The target was the acylphosphatase of Caldivirga maquilingensis.

Target sequence: MGSGVRVRVIVKGIVQGVGFRSFIRRHATALGLTGYVRNLPDGESVEIVVSGPEDRVNELIKLAKRGPPAAVVDSVEVEPYEGVEDFTGFSVRYD

Starting nanobody, numbered sequentially along the chain: EVQLVESGGGVVQPGGSLRLSCAASGFTISSYNMYWYRQAAGIERELIASIKRDGATKYVDSVKGRFTISRDNSENTMYLQMNSLRAEDTGLYYCAKFEQRESSSTKGVYFIDYWGQGTLVTVSS

The predicted pose of the binder on its target:
Amino acid sequence: MGSGVRVRVIVKGIVQGVGFRSFIRRHATALGLTGYVRNLPDGESVEIVVSGPEDRVNELIKLAKRGPPAAVVDSVEVEPYEGVEDFTGFSVRYD
Amino acid sequence: EVQLVESGGGVVQPGGSLRLSCAASGFTISSYNMYWYRQAAGIERELIASIKRDGATKYVDSVKGRFTISRDNSENTMYLQMNSLRAEDTGLYYCAKFEQRESSSTKGVYFIDYWGQGTLVTVSS
């Protein structure tokens, strides 16, 4: 039945203002994943909430650890998403 | 080998109580964030409660105030005390361990999840 997972990923580093969100949206969309990506108010973190097949979610996490060329990723933290929102596509969100 | 075994499910009337157990082996339960999920027929699994390594707990709104997650580190077991049960609580209840890992050179960061077999809770009027 449902084989998907829902996770929240926090990426810290030089990850804002470097094309990170569009990089994530492009790859998540290509992987058929739903959810969102947004900058956090701390100026150094990006939040990714993503739902879909576990192997594709893990592929997105691997891409997030690498990041686009201008990014410097210091850490990636993954945990189950504890919210209740259902997603129909993958979007960039503002604060 | 990581194993999780749920028990304590059964049939109960609305307003009743049940206590679920999740016996863990192959790891120390207090060293990881641990989770309870439930799954009603035809619906994806829903995260309902968590207990962090530091003991902090969280609950979704639909169970807050009725369910209590806890653990007994000497028995390596997590519990879910369910009070004031409702028909909507009917479903399979799973405990889960979620583990983030890093590949040494090539794969980066990923997660692995471990699940028990589930224990059935039926709330019937």

All structures and effects on binding described here came from computation rather than measurement and are, at best, plausible estimates.

The first variant, Phe98→His/Val109→Tyr, was predicted to weaken binding greatly. In the starting design, which served as the baseline, these CDR3 residues made nonpolar contacts: Phe98 with target Val7, Val78, Glu79 and Pro80, and Val109 with target Ile61, Lys65 and Val76. The variant could not be placed reliably on the target, so added polarity at 98 and added bulk at 109 both remained possible causes.

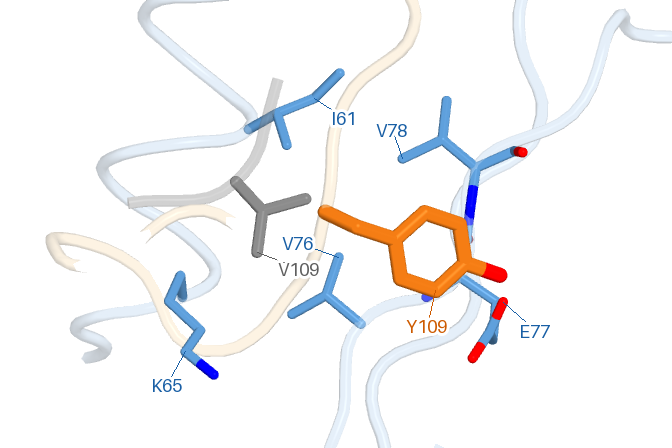
Val109→Tyr is overlaid on the earlier pose, with the old side chain gray, the new one orange, and target residues including Ile61, Lys65 and Val76 blue. Only one of the repeated predictions is pictured each time, with dashes for its possible hydrogen bonds; the text counts only contacts that most of the models share.

With Phe111→Gln, predicted affinity decreased sharply. The CDR3 phenylalanine had lain between target strand residues Val5, Val7 and Val78 and helix residues Glu54, Val57, Asn58 and Ile61. No dependable complex emerged with glutamine, whose polar amide probably suited this largely hydrophobic patch poorly.

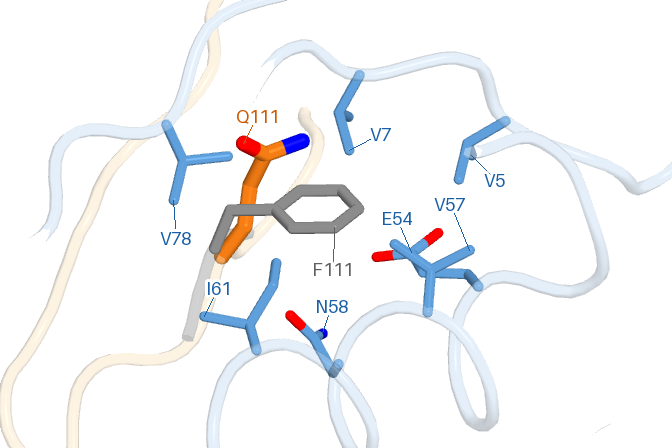
Phe111→Gln is superimposed on the earlier pose among target Val5, Val7, Val57, Ile61 and Val78.

Lys58→Arg/Lys107→Gly was far inferior by the score. Binder Lys58, in CDR2, had formed a salt bridge with target Glu82, whereas Lys107 in CDR3 had no steady partner. Arginine kept the charge and glycine may have loosened the loop, but the binding geometry was too uncertain to reveal a cause.

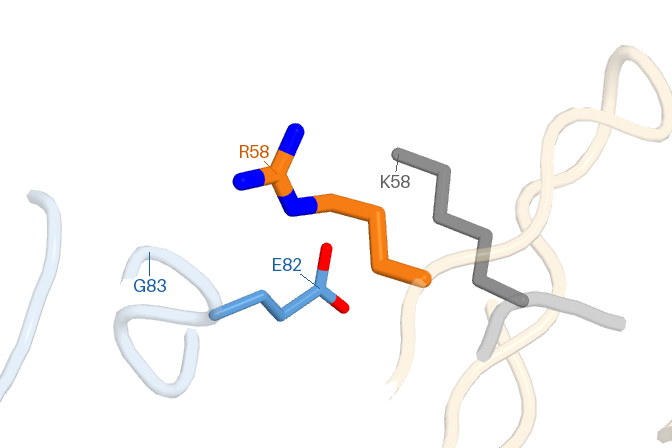
Lys58→Arg is shown beside target Glu82 and Gly83.

Arg53→Lys/Asp113→Ser was predicted to strengthen binding and became the baseline. Position 53 in CDR2 made no consistent contact before or after. In CDR3, Asp113 had held a negative charge near target Glu54, and serine instead hydrogen-bonded to that glutamate through both side chain and backbone. Relief of repulsion was the likely explanation, although the two changes were not tested separately.

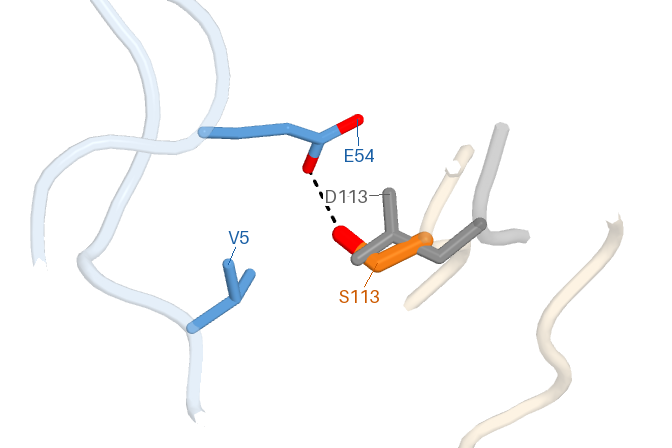
Asp113→Ser appears with target Val5 and Glu54.

The modelled interface deteriorated with Tyr35→Leu/Ser113→Ala. Leucine in CDR1 still rested on target Pro80, as tyrosine had, but alanine lacked a hydroxyl and kept only the backbone hydrogen bond to target Glu54. The salt bridge from binder Lys52 to target Glu82 also disappeared. Either change could have been responsible.

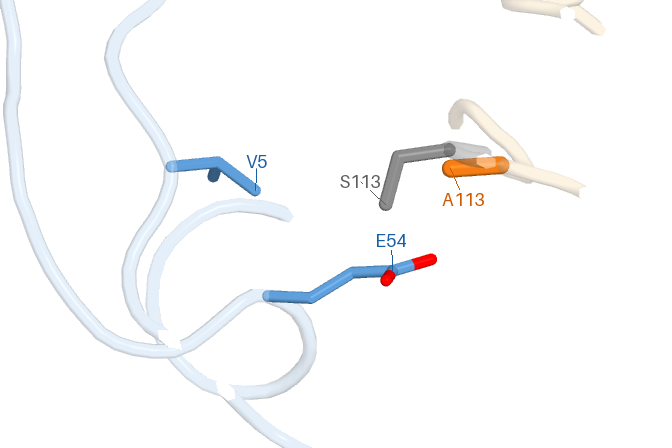
Ser113→Ala is drawn next to target Val5 and Glu54.

Phe111→Leu was predicted to be roughly neutral and was not retained. Leucine preserved the backbone hydrogen bond to target Asn58 and the contact with Val78, but gave up target Val5, Val7, Glu79 and Pro80. The contacts alone did not explain this tolerance, though the contrast with glutamine suggested that hydrophobicity mattered more than an aromatic ring.

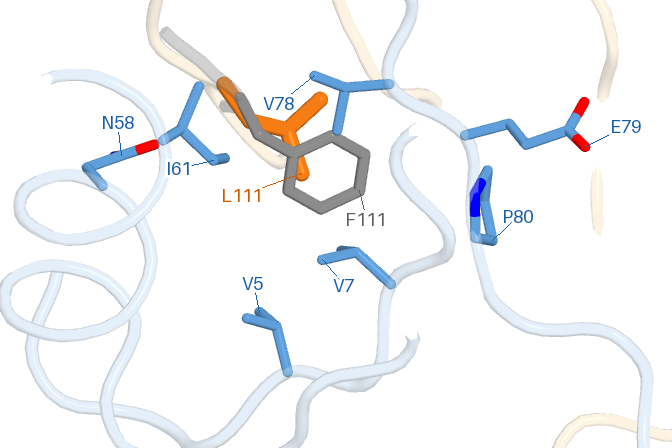
Phe111→Leu is shown among target Val5, Val7, Asn58 and Val78.

Gln100→Leu/Tyr110→Asn, both in CDR3, was predicted to be strongly deleterious. Gln100 had hydrogen-bonded to the backbone of target Val76 and Val78, while Tyr110 only grazed target Asn58. The variant had no well-defined placement. Leucine's side chain could not have supplied those hydrogen bonds, but removal of the tyrosine ring may also have contributed.

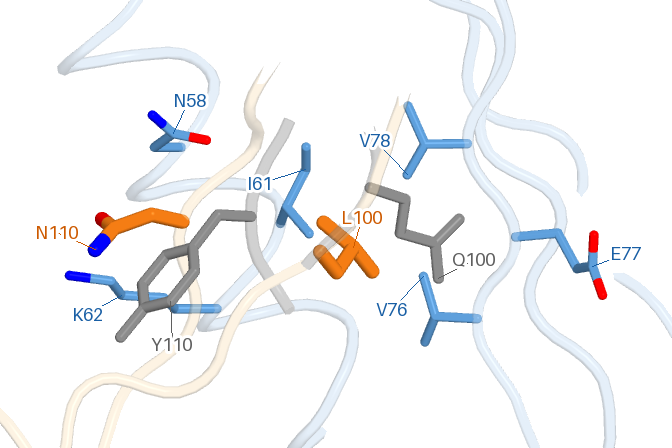
Gln100→Leu/Tyr110→Asn is pictured with target Asn58, Lys62, Val76 and Val78.

Predicted affinity decreased steeply with Val109→Lys/Ser113→Arg. Lys109 hydrogen-bonded to the backbone of target Val76 but lost valine's contact with target Lys65, and binder Gln100 lost its own bond to Val76. Arg113 formed a salt bridge with target Glu54, touched Val5 and bonded to the Gly4 backbone. These gains may have been outweighed by disturbing Gln100 or by bringing a positive charge near target Lys65.

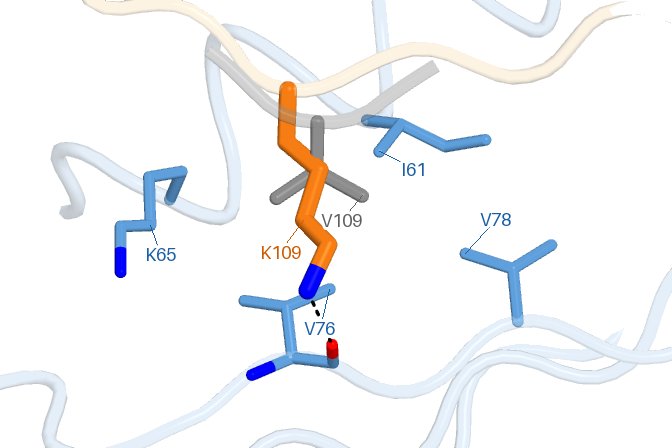
Val109→Lys is seen against target Ile61, Lys65, Val76 and Val78.

Phe98→Ala was inferior to the baseline by the score. The ring had leaned on target Pro80, which the short methyl group scarcely reached, and binder Lys52 lost its salt bridge to target Glu82. Position 98 appeared to need enough bulk to cover the proline.

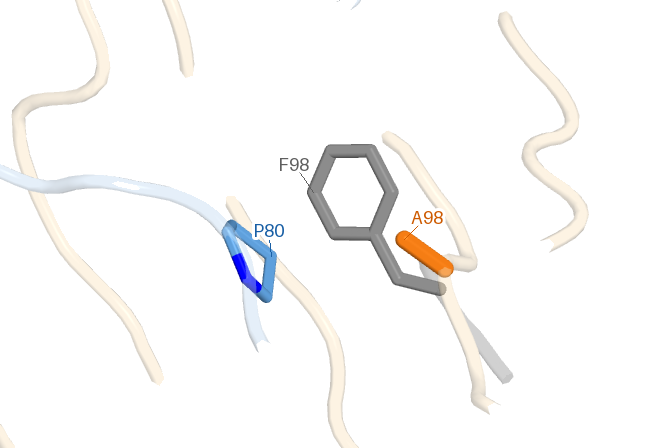
Phe98→Ala is shown with target Pro80.

Val109→Phe was predicted to weaken binding. Phenylalanine kept contact with target Ile61 and Val76 but exchanged Lys65 for Val78, while binder Phe111 lost contact with target Glu79. Because both side chains were hydrophobic, size or shape was the probable difficulty at this junction of helix and strand.

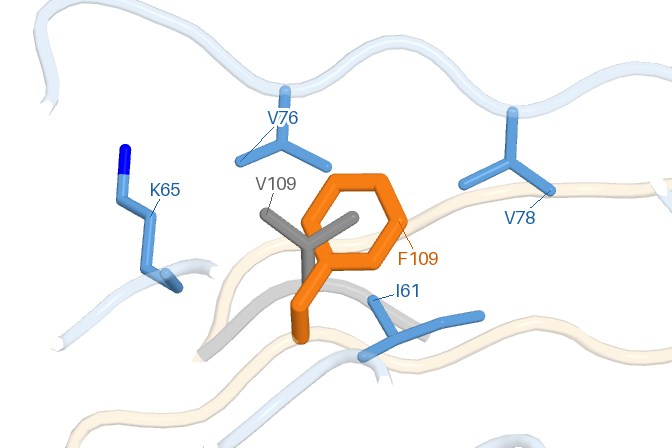
Val109→Phe appears among target Ile61, Lys65, Val76 and Val78.

Phe111→Tyr left predicted affinity essentially unchanged, and the baseline stood. Tyrosine retained the packing against target Val5, Val7, Val78 and Glu79 and the backbone bond to Asn58, though not the contact with Pro80. The preserved ring presumably made the extra hydroxyl tolerable.

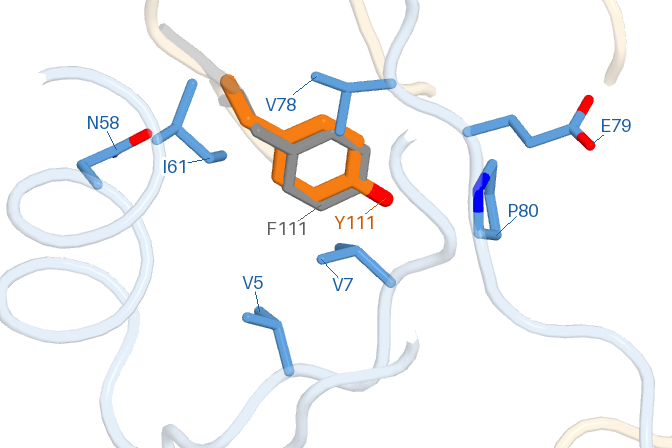
Phe111→Tyr is drawn with target Val5, Val7, Asn58, Val78 and Glu79.

With Ser103→Asp the modelled interface improved, and the change was carried forward. Neither residue at this CDR3 position touched the target steadily, so no direct contact explained the gain. Elsewhere, binder Ser50 gained a hydrogen bond to target Glu82 as binder Lys58 lost its salt bridge there, and binder Tyr110 and Phe111 reached target Lys62 and Glu54, respectively. Aspartate may have acted through loop conformation or longer-range electrostatics.

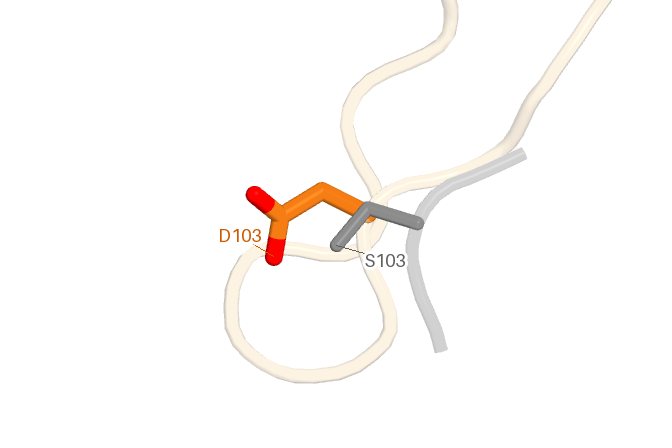
Ser103→Asp is shown with no target residue near enough to draw.

Gln100→Phe was predicted to weaken binding severely. The ring lay along target Val76, Glu77 and Val78 but could not reproduce glutamine's hydrogen bonds to the strand backbone. Binder Val109 also lost contact with target Val76, and binder Lys107 lost a backbone bond to target Lys65. The exposed backbone groups of this strand apparently needed a polar partner.

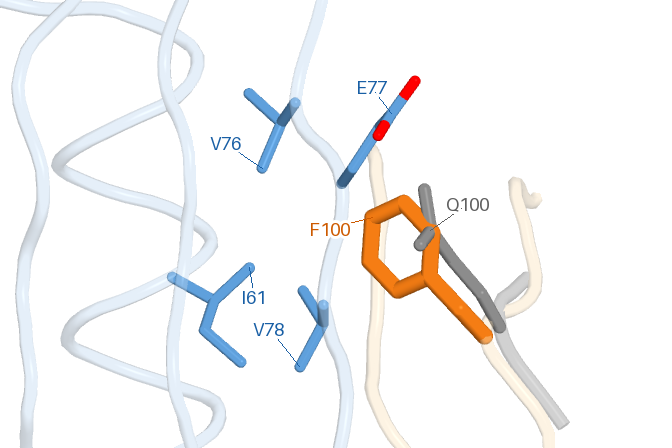
Gln100→Phe is pictured alongside target Val76, Glu77 and Val78.

By the score, Phe98→Lys was greatly inferior. A flexible, charged chain replaced the ring that had covered target Pro80, and no credible binding mode was found. Together with the alanine variant, this suggested a need for both size and nonpolar surface at 98.

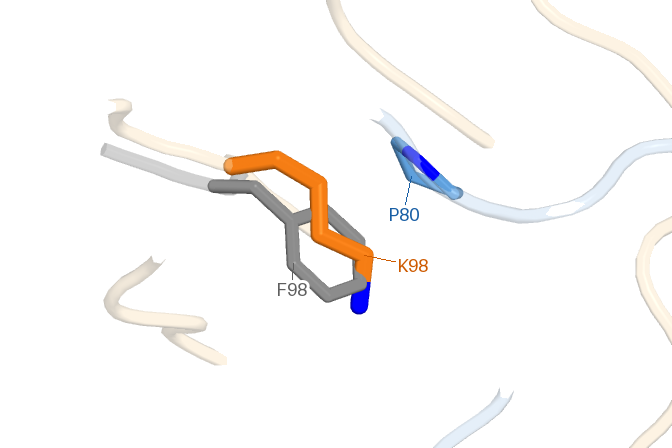
Phe98→Lys is laid onto the earlier pose beside target Pro80.

The modelled interface deteriorated sharply with Val109→Leu/Tyr110→Phe. Leu109 held target Ile61 and Val76 but not Lys65, and Phe110 held target Asn58 but not Lys62. Neighbouring binder Phe111 also lost target Glu54 and Val57. Two conservative changes thus seemed, between them, to loosen the hold of CDR3 on the target helix.

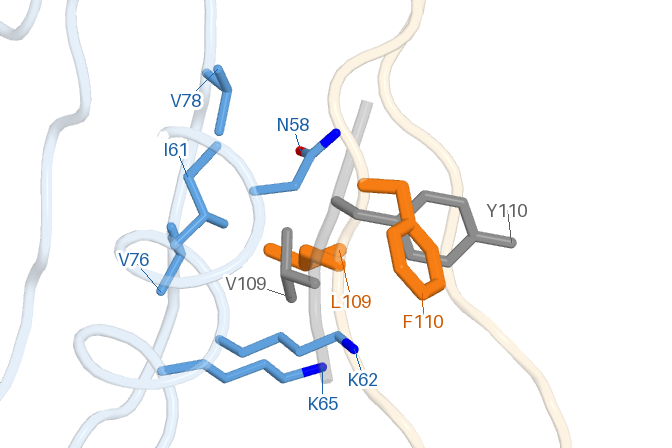
Val109→Leu/Tyr110→Phe is shown with target Asn58, Ile61, Lys62, Lys65 and Val76.

Val109→Tyr/Phe111→Tyr brought a large decrease in predicted affinity. Both positions lost target Ile61, and Tyr111 also lost target Glu54 and Val57. Target Lys65 no longer had its salt bridge with binder Glu102 or its bond to the binder's Lys107 backbone. Since Tyr111 alone had been neutral on an earlier baseline, bulk at 109 was the likelier cause.

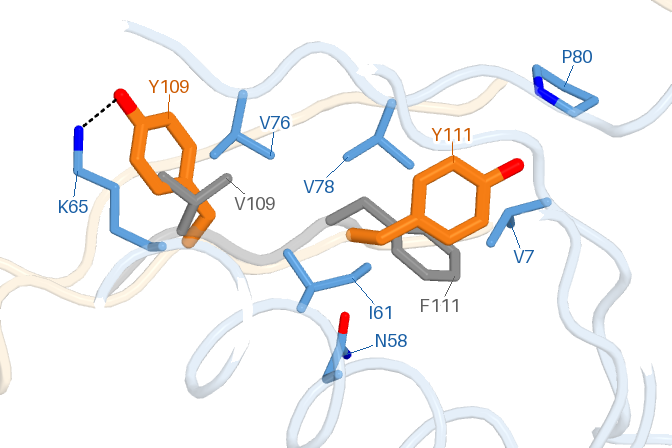
Val109→Tyr/Phe111→Tyr appears with target Val7, Asn58, Ile61, Lys65, Val76 and Val78.

Ser50→Arg/Ser113→Tyr was predicted to be beneficial and became the baseline. In CDR2, Arg50 replaced a hydrogen bond to target Glu82 with packing and a salt bridge, and binder Lys58 regained its bridge to that glutamate as Lys52 released it. Tyr113 traded the hydrogen bond to target Glu54 for packing against target Val5 and Pro80, while binder Phe98 recovered target Val7 and Val78. Charge pairing and wider nonpolar coverage may both have helped.

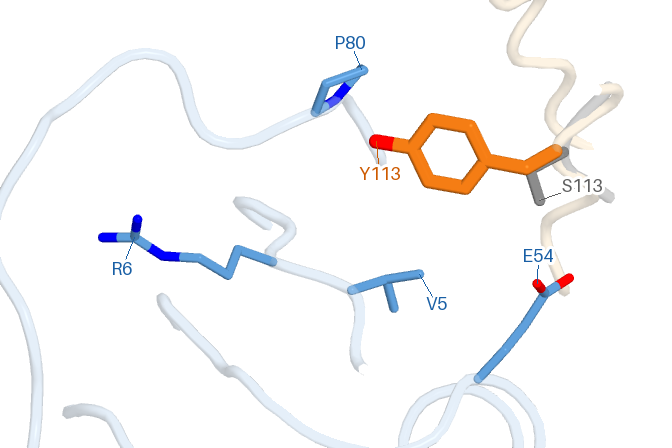
Ser113→Tyr is drawn among target Val5, Arg6, Glu54 and Pro80.

Tyr35→Phe/Phe111→Thr was predicted to be highly deleterious, and no trustworthy complex was obtained. Position 35, previously against target Pro80, lost only a hydroxyl, whereas small, polar threonine replaced the ring spanning the target's valines and Ile61. The second change seemed the more damaging, as the glutamine variant would suggest, but it was not isolated.

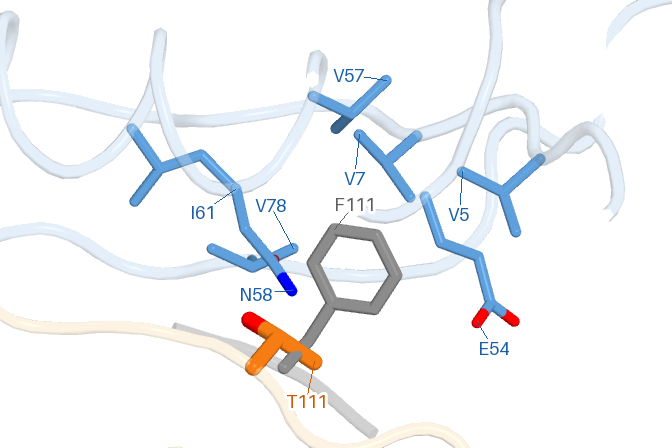
Phe111→Thr is seen with target Val5, Val7, Val57, Ile61 and Val78.

Predicted affinity decreased with Lys107→Gly/Tyr113→Ser. Glycine kept the backbone hydrogen bond to target Lys65. Serine restored the bonds to target Glu54 but surrendered tyrosine's packing on Val5 and Pro80, and binder Phe98 lost target Val7 and Val78. This was consistent with a preference for tyrosine at 113, although added flexibility at 107 could also have been costly.

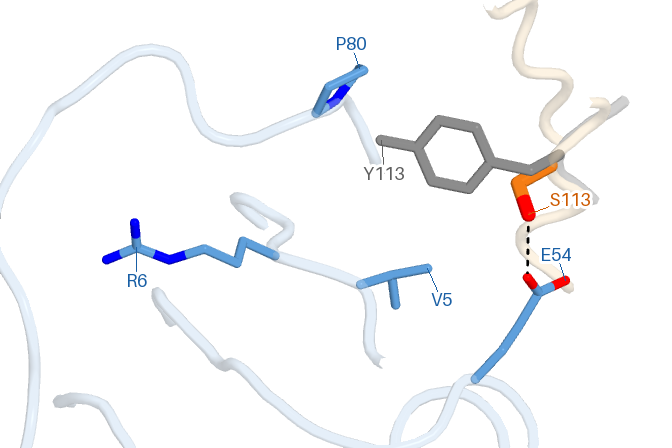
Tyr113→Ser is shown near target Val5, Arg6, Glu54 and Pro80.

The best design overall carried Ser50→Arg/Arg53→Lys/Ser103→Asp/Asp113→Tyr. It was far superior to the start by the score, and its interface was predicted with confidence.

Final sequence: EVQLVESGGGVVQPGGSLRLSCAASGFTISSYNMYWYRQAAGIERELIARIKKDGATKYVDSVKGRFTISRDNSENTMYLQMNSLRAEDTGLYYCAKFEQREDSSTKGVYFIYYWGQGTLVTVSS

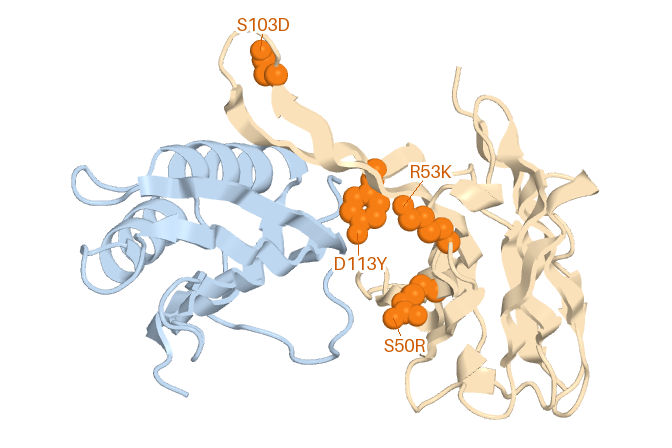
The whole final complex is shown with the target pale blue, the binder pale orange and the side chains that differ from the start as orange spheres.

Against this target, the predictions favored a CDR3 that covered the hydrophobic surface between helix and strands. Binder position 111 needed a sizeable hydrophobic side chain, with leucine or tyrosine tolerated as single replacements for phenylalanine. Position 98 did best with phenylalanine over target Pro80, and 109 with compact valine against target Ile61, Lys65 and Val76. Binder Tyr35 and Tyr113 extended the cover around target Pro80, and Tyr110 met the helix at target Asn58.

Around this core, the predictions favored matched polar groups: binder Gln100 bonded to the backbone of target Val76 and Val78, binder Glu102 paired with target Lys65, and binder Arg50 and Lys58 paired with target Glu82. Aspartate at 103 was preferred despite having no steady contact. The modelled results argued against small or strongly polar residues at 98 and 111, larger residues at 109, hydrophobic replacements at 100 and, probably, a negative charge at 113 beside target Glu54.